Recognition of a DUF4426 protein by a nanobody

The target is a DUF4426 domain-containing protein from Cellvibrionales.

Target sequence: MINLKKIILFYFLAFFSLPSLAEKKPYIDFGEYRVFFSAFNSSFILPKIAGIYGIARGKDKGLVTVGVTLNGKIGGEEVDINGNISNMLAQKQKLNFVEIKDQDAIYYIAPFEYYNEDILKFTINVKPNKGGENFPISFQKKFYYEK

Starting nanobody, numbered sequentially rather than by an antibody scheme: QVQLVESGGGLVQAGDSLRLSCAASGRTLSNYLFAWFRQAPGKEREFVAAIMWSYGMTYYADSVRGRFTISKDNAKNTVNLRMNSLKSEDTAIYYCAALELPKKIKLRSLEQYSYWGQGTQVTVSS

Predicted structure:
Amino acid sequence: MINLKKIILFYFLAFFSLPSLAEKKPYIDFGEYRVFFSAFNSSFILPKIAGIYGIARGKDKGLVTVGVTLNGKIGGEEVDINGNISNMLAQKQKLNFVEIKDQDAIYYIAPFEYYNEDILKFTINVKPNKGGENFPISFQKKFYYEK
Amino acid sequence: QVQLVESGGGLVQAGDSLRLSCAASGRTLSNYLFAWFRQAPGKEREFVAAIMWSYGMTYYADSVRGRFTISKDNAKNTVNLRMNSLKSEDTAIYYCAALELPKKIKLRSLEQYSYWGQGTQVTVSS
């Protein structure tokens, strides 16, 4: 029977598929490890405030999330993680990841900023704390301002 | 310093809904995680729900998932907990708590939360 912790991790991982580009998987496997990732708009501006922002609007906020699992083990894996994003002008933002532990679930989140219609390339390196290989993650996504 | 004041507790019947509010003041809230904890008589304080102010990420204890909704109101600087389908097991003092985001968060660990309200009583009669 599926336990509640696997259900919580599965629900979190299902969000990875919502903002995906066509043909992109919600994860990449590295041996016995599986790395899940997603990036999405995370602004909490109400529509009325967004209207005011439309006149003098700066960047919107996004969030990238990363989770790592090991085959045959319940829960998430602690990793060393770093990364950056670049836009089409080769301007870079460092991704400052925060580790979140919720019981056995472990994930990493980092905020970023973007302008409307930015195409952002994410370059993220993940290394399990136990040592071993670095798992490079690269993906691209176009972002729009929240209406 | 962040100050937290809960309101909205009371006596309700099983199956009813109730909305708790946590007013936050004292500094900019953008770099904070807010949480509700609860403590039933004779039990340890337990995690209920959390929200990251700037990012909107929400978290729920399994016992309340699907019944409770945590949210925020930027205009009022409040964190709200809408509690639907209340059960007698939900009877507790509910505490609002806040944590300035560190590099690592143990979401359900009481010791990480630096600011606490004084609590509001919720009583659910069967």

All structures and outcomes described here are computed predictions, and none has been checked by experiment.

1. The starting nanobody is the first template, the design that is edited and used for comparison. The edit p.Tyr55Ile replaces a CDR2 ring that rests on target Leu63 and Pro111. In this variant, the bond with the target is predicted to be weaker, and the template is kept. Ile55 still meets Leu63 and gains a backbone hydrogen bond to target Ser42, but it loses Pro111, while binder Met52 leaves target Ile100. A short, branched side chain probably covers this patch less well than a ring.

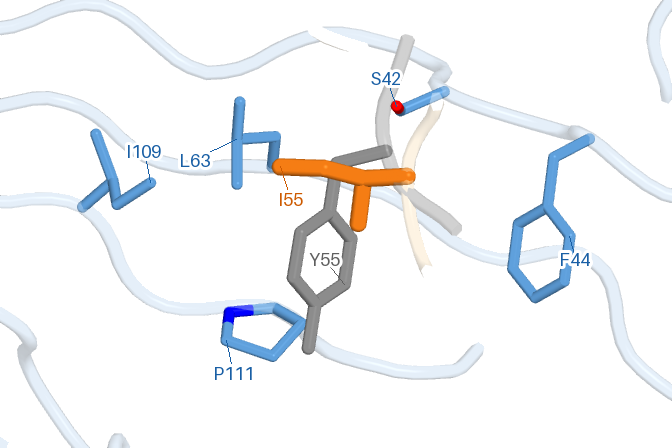
Close-up of p.Tyr55Ile, with the old side chain in gray, the new one in orange, and target Ser42, Phe44, Leu63, Ile109 and Pro111 in blue. Dashes in these pictures mark polar contacts in a single prediction; the text goes by what most predictions agree on, which may be fewer bonds.

2. The edits p.Tyr55Phe + p.Lys106Ile remove the hydroxyl from the same ring and replace a CDR3 lysine lying against target Lys101. The mutant should bind about as well as the template, which stays. Phe55 holds target Leu63 and Pro111, Ile106 only grazes Lys101, and binder Lys104 gains salt bridges to target Glu78 and Glu99. The ring seems to matter more than its hydroxyl, although the edits could be offsetting each other.

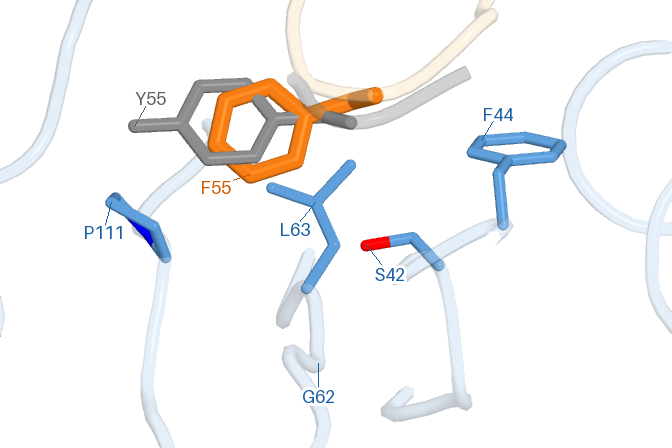
The p.Tyr55Phe edit beside target Ser42, Phe44, Leu63 and Pro111.

3. The edit p.Ile105Val shortens a CDR3 residue that leans on target Val98 and shares backbone hydrogen bonds with target Glu99 and Lys101. When it is introduced, the modelled complex is tighter, and this design becomes the template. Val105 preserves the backbone pairing and now sits against target Ile100 instead of Val98. Valine likewise favors an extended backbone, and its smaller size may seat the loop more comfortably along the target strand.

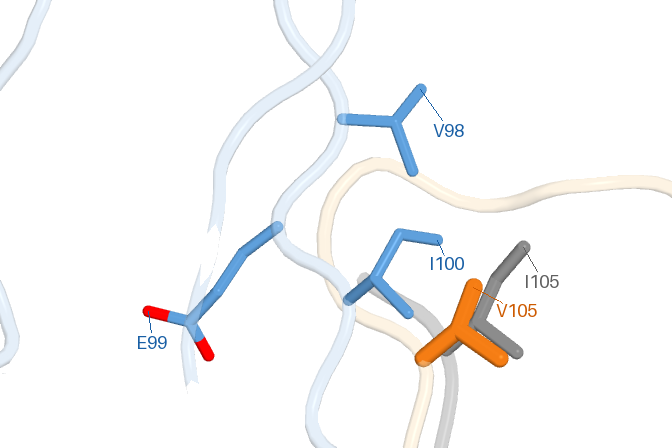
The p.Ile105Val edit with target Val98, Glu99 and Ile100.

4. The edit p.Tyr55Ile is now made alongside binder Val105, again replacing the ring on target Leu63 and Pro111. In this variant, the computed association is far weaker than in the template, so tyrosine stays. Ile55 reaches only Leu63, and binder Met52 again parts from target Ile100. The recurrence suggests that the ring both covers its own patch and helps position the neighboring part of CDR2.

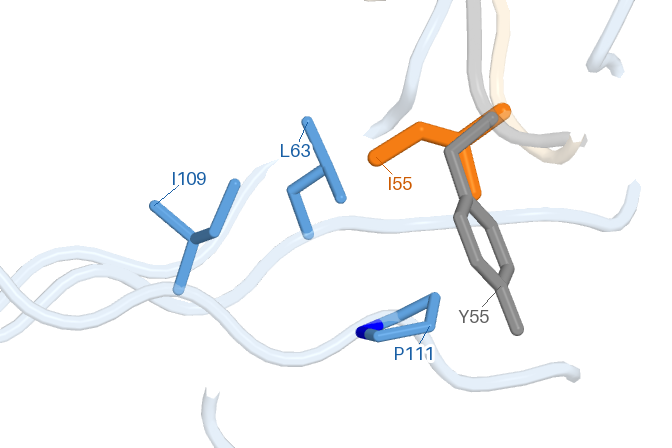
The p.Tyr55Ile edit near target Leu63, Ile109 and Pro111, with the old binder laid onto the new pose.

5. The edits p.Ser54Val + p.Arg108Lys alter CDR2 and CDR3. Ser54 lightly brushes target Ser42, Phe44 and Lys61, while Arg108 forms a salt bridge with target Asp102 and lies against target Gln103, to which it hydrogen-bonds. The mutant should bind far less avidly than the template and is dropped. No reliable bound arrangement emerges. Lysine keeps the charge but may not serve both partners as arginine's broad guanidinium group does; the valine could also be responsible.

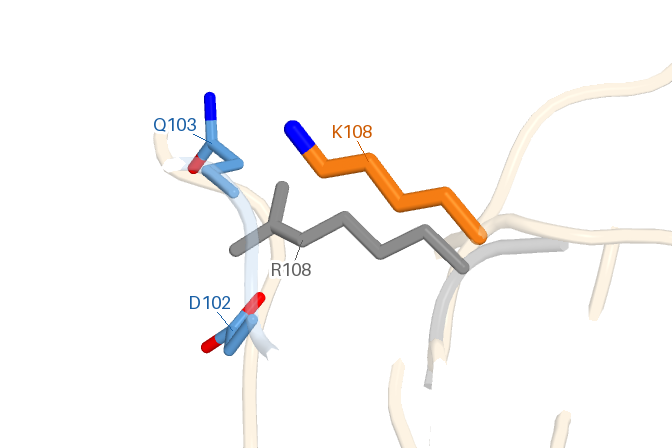
The p.Arg108Lys edit laid onto the earlier pose, with target Asp102 and Gln103.

6. The edit p.Leu107Phe enlarges a CDR3 residue that rests against target Asp102 and pairs its backbone with that of target Lys101. With this edit, the complex is predicted to be far weaker, and leucine is retained. The variant cannot be placed on the target with confidence. A rigid ring may fit poorly where the two backbones must approach closely.

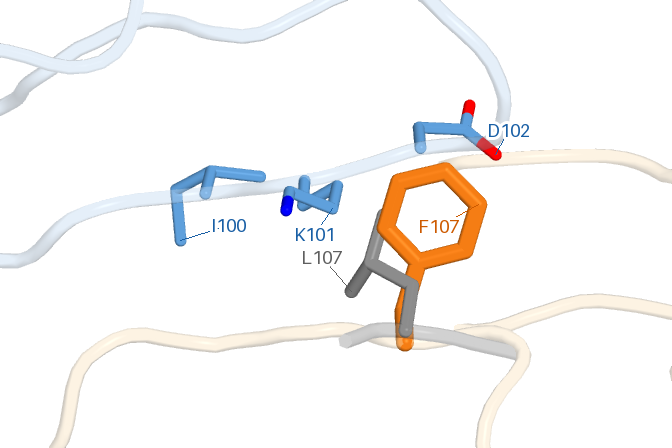
The p.Leu107Phe edit laid onto the earlier pose, with target Ile100, Lys101 and Asp102.

7. The edit p.Leu107Val shortens the same leucine beside target Lys101 and Asp102. In this variant, the expected bond with the target is far weaker, and the template stands. Its contacts are too uncertain to describe. Since both a larger and a smaller hydrophobic residue fare badly, the site probably depends on leucine's particular reach and shape.

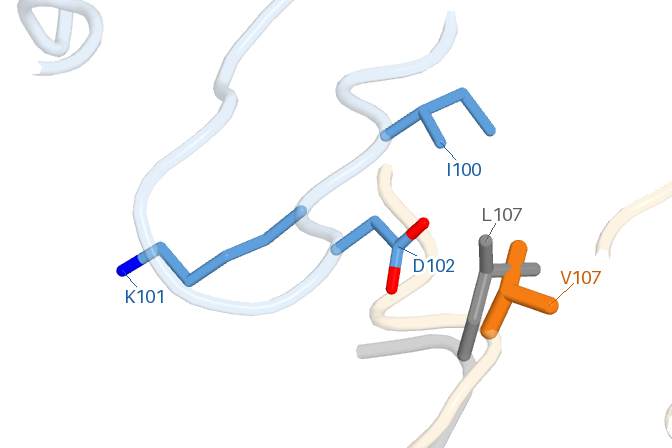
The p.Leu107Val edit superimposed on the earlier pose, near target Ile100, Lys101 and Asp102.

8. The edit p.Thr58Gln changes a CDR2 residue that has no persistent contact with the target. The mutant should bind much as the template does, and the edit is not carried forward. Gln58 finds no lasting partner either. Although its neighbors belong to the interface, this side chain probably points away from it.

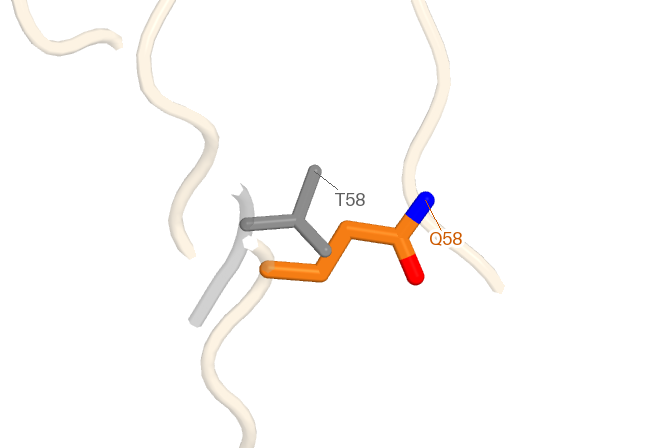
The p.Thr58Gln edit, with no target residue close enough to be drawn.

9. The edits p.Lys104Arg + p.Leu107Ile exchange two CDR3 residues for close relatives. Lys104 lies along target Glu99, and Leu107 meets target Lys101 and Asp102. When both are introduced, the modelled complex is far weaker, and neither is kept. No dependable pose is found. Isoleucine branches next to the backbone, as valine does, so design 7 points to position 107 as the likely cause, though the arginine may contribute.

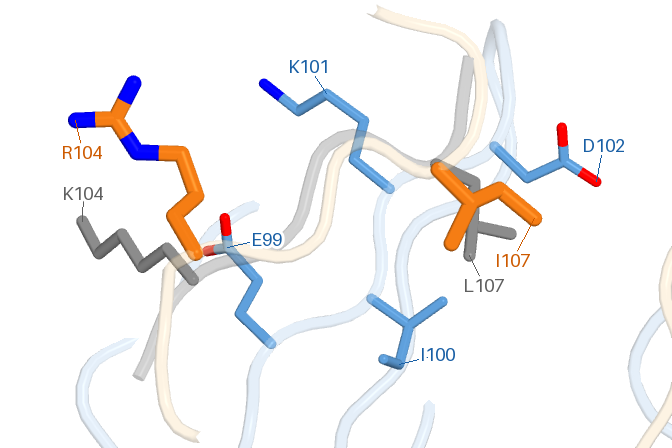
The p.Lys104Arg + p.Leu107Ile edits laid onto the earlier pose, with target Glu99, Ile100, Lys101 and Asp102.

10. The edit p.Lys106Asn puts a short, neutral amide in place of the CDR3 lysine lying against target Lys101. In this variant, the bond with the target is predicted to be stronger, and it becomes the template. Asn106 still touches Lys101, while binder Tyr59 settles against target Ile100 and gives up a hydrogen bond to target Tyr107. Relief of repulsion between the lysines may help. However, isoleucine also removes the charge in design 2, with no net gain beside its companion edit, so asparagine's polarity or backbone preferences may matter too.

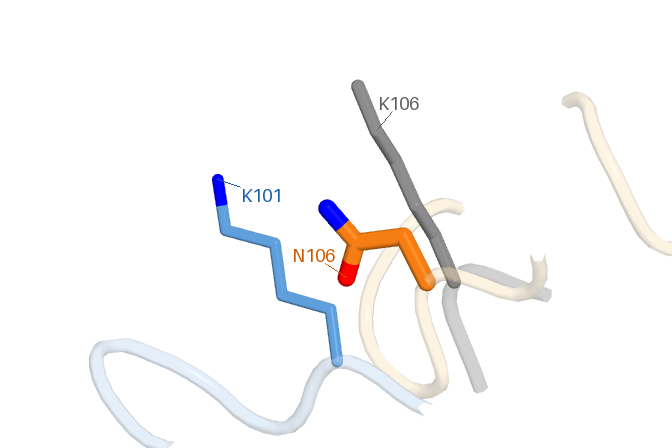
The p.Lys106Asn edit beside target Lys101.

11. The edits p.Tyr59Asn + p.Leu107Gly change two residues that now both touch target Ile100; the leucine also meets target Asp102 and bonds to the backbone of target Lys101. The mutant should bind far less avidly than the template and is set aside. Its position on the target is unresolved. Both edits remove nonpolar surface, and glycine probably loosens CDR3 as well, but their effects cannot be separated.

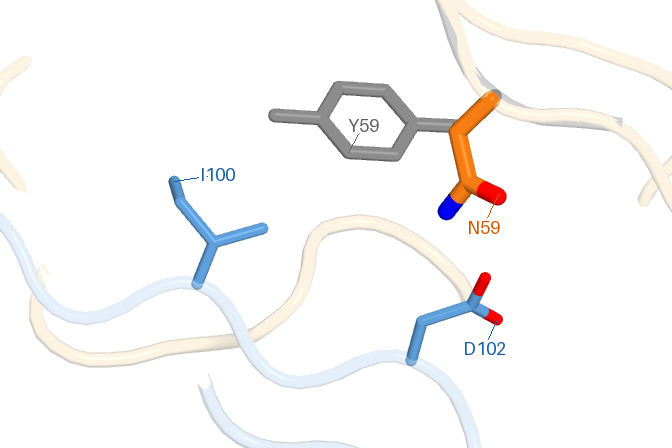
The p.Tyr59Asn edit laid onto the earlier pose, with target Ile100 and Asp102.

12. The edits p.Met57Phe + p.Val105Met add bulk to both loops. Met57 in CDR2 lies on target Phe40 and Leu63, and Val105 in CDR3 on target Ile100. With these edits, the computed complex is far weaker, and the template is unchanged. The nanobody shifts, leaving Phe57 in only glancing contact with Leu63 and Ile100. Met105 keeps Ile100 and the backbone bonds to target Glu99 and Lys101. A stiff ring may be unable to follow the surface as Met57 does, though the longer residue at 105 could also drive the shift.

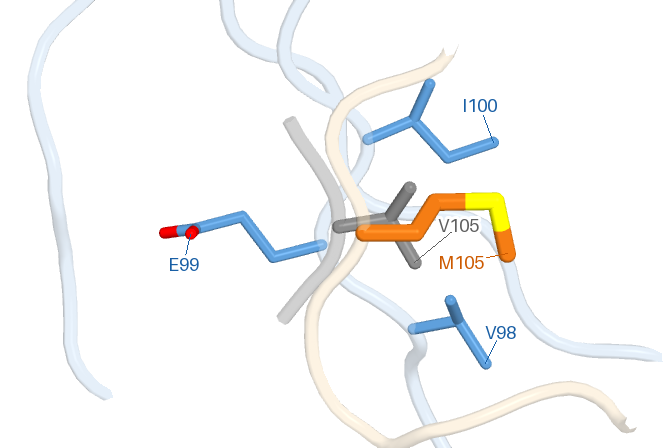
The p.Val105Met edit with target Val98, Glu99 and Ile100.

13. The edit p.Arg108Ala trims the CDR3 side chain that engages target Asp102 and Gln103. In this variant, the predicted association is far weaker, so arginine stays. No trustworthy arrangement of the complex results. A methyl group can supply neither the salt bridge nor the side-chain hydrogen bond, and this single edit suggests that those polar contacts anchor the loop.

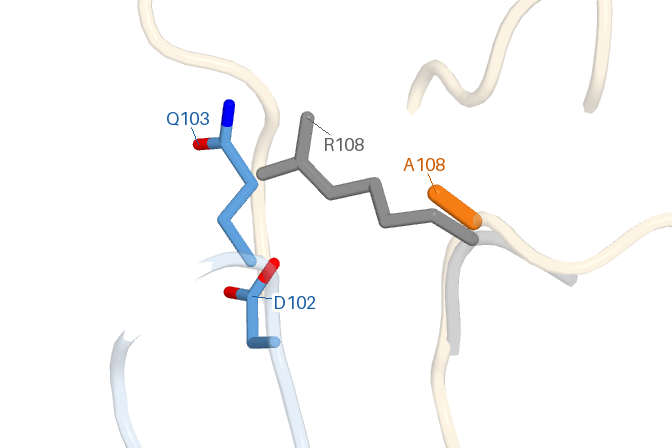
The p.Arg108Ala edit superimposed on the earlier pose, near target Asp102 and Gln103.

14. The edit p.Tyr55Arg places a long, charged side chain where the CDR2 ring covers target Leu63 and Pro111. The mutant should bind far less avidly than the template and is not kept. Its docking is uncertain. Arginine has ample reach, but its charge is probably costly to bury on a nonpolar patch that seems to prefer an aromatic face.

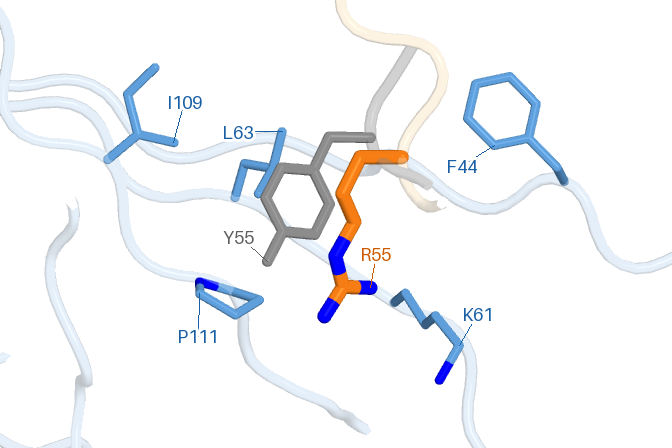
The p.Tyr55Arg edit with target Phe44, Lys61, Leu63, Ile109 and Pro111.

15. The edits p.Tyr59His + p.Pro102Tyr replace the CDR2 tyrosine on target Ile100 and a CDR3 proline that skims target Val98. When they are introduced, the complex is predicted to be tighter, and both enter the template. His59 hydrogen-bonds to target Asp102 and Tyr107 and rests against the latter, while binder Tyr102 still only skims Val98. Binder Met52 and Met57 also close onto target Tyr107. In exchange, binder Tyr55, Met57 and Asn106 lose their respective contacts with target Pro111, Leu63 and Lys101. The compact, polar histidine ring offers the more visible explanation, but neither edit is tested alone.

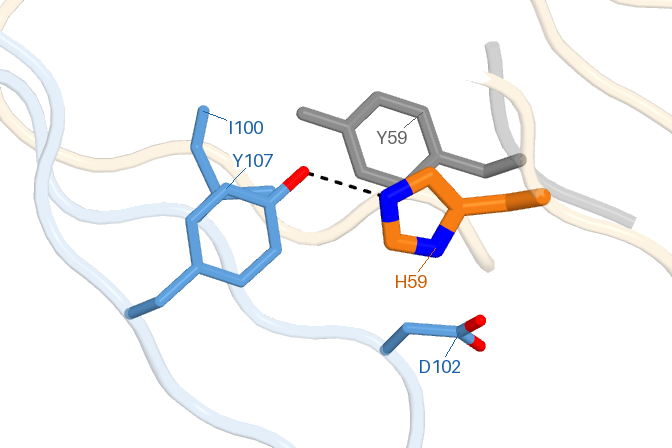
The p.Tyr59His edit with target Ile100, Asp102 and Tyr107.

16. The edits p.His59Glu + p.Arg108Phe replace polar partners of target Asp102; the histidine also engages target Tyr107, and the arginine target Gln103. In this variant, the bond with the target is expected to be far weaker, and the template is retained. No credible pose is obtained. Glutamate may repel Asp102, and phenylalanine cannot form the salt bridge, so either edit or both could account for the loss.

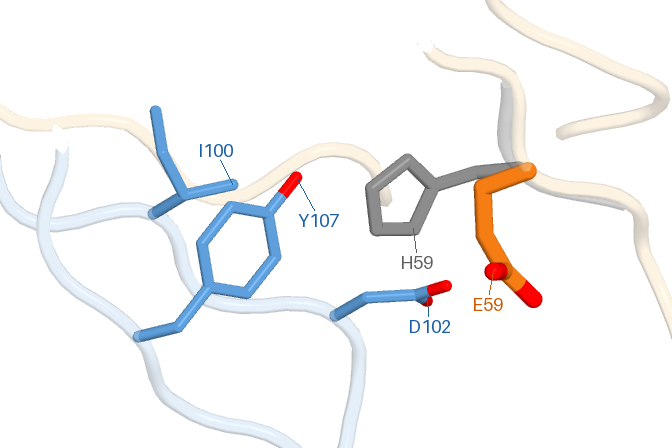
The p.His59Glu edit laid onto the earlier pose, with target Ile100, Asp102 and Tyr107.

17. The edit p.Leu107Trp puts an indole ring where the CDR3 leucine nestles against target Ile100 and Asp102 and bonds to the backbone of target Lys101. The mutant should bind far less avidly than the template, and leucine remains. The variant has no well-defined placement. As with phenylalanine, the likely cause is too much rigid bulk beside the paired backbones.

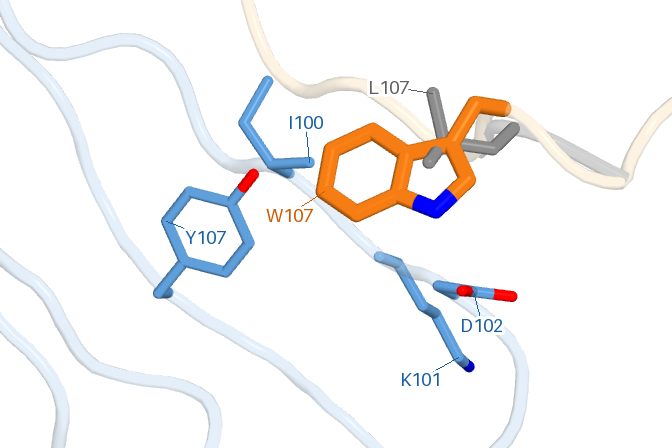
The p.Leu107Trp edit laid onto the earlier pose, with target Ile100, Lys101, Asp102 and Tyr107.

The best design overall is design 15, which carries p.Tyr59His + p.Pro102Tyr + p.Ile105Val + p.Lys106Asn. It is predicted to bind far better than the starting nanobody, and its interface is modelled with confidence.

Final sequence: QVQLVESGGGLVQAGDSLRLSCAASGRTLSNYLFAWFRQAPGKEREFVAAIMWSYGMTHYADSVRGRFTISKDNAKNTVNLRMNSLKSEDTAIYYCAALELYKKVNLRSLEQYSYWGQGTQVTVSS

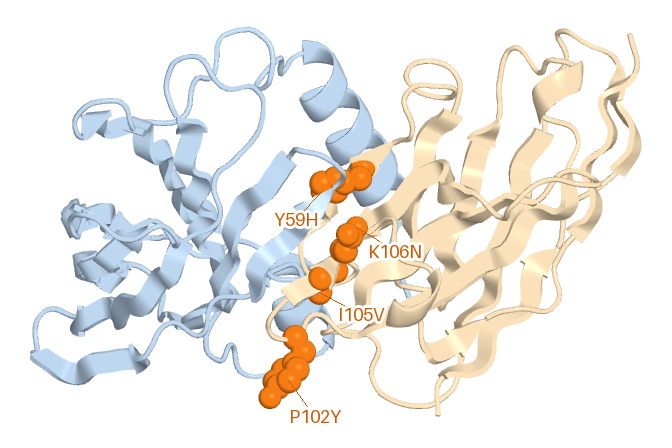
The final complex, with the target in pale blue, the binder in pale orange, and side chains that differ from the start as orange spheres.

The predictions favor a binder whose CDR3 runs along the target strand from Val98 to Asp102, with binder residues 103, 105 and 107 bonding to the backbone of target Glu99 and Lys101. Although these bonds involve only the backbone, the side chains along the loop matter greatly. On the binder, the preferred set is a compact valine at 105, a neutral, polar asparagine at 106, leucine at 107 against target Ile100 and Asp102, and arginine at 108 to engage target Asp102 and Gln103.

In CDR2, the predictions favor an aromatic ring at 55 over target Leu63. The flexible binder residues Met52 and Met57 cover the surface around target Tyr107, although neither is varied alone. Histidine at binder position 59, introduced together with Tyr102, supplies hydrogen bonds to target Asp102 and Tyr107.

The models argue against enlarging or shortening binder Leu107, truncating Arg108, or replacing the ring at 55 with a branched aliphatic or positively charged side chain. On the less direct evidence of paired edits, they also disfavor other substitutes for Arg108, an acidic residue at 59, and added bulk at 57 and 105.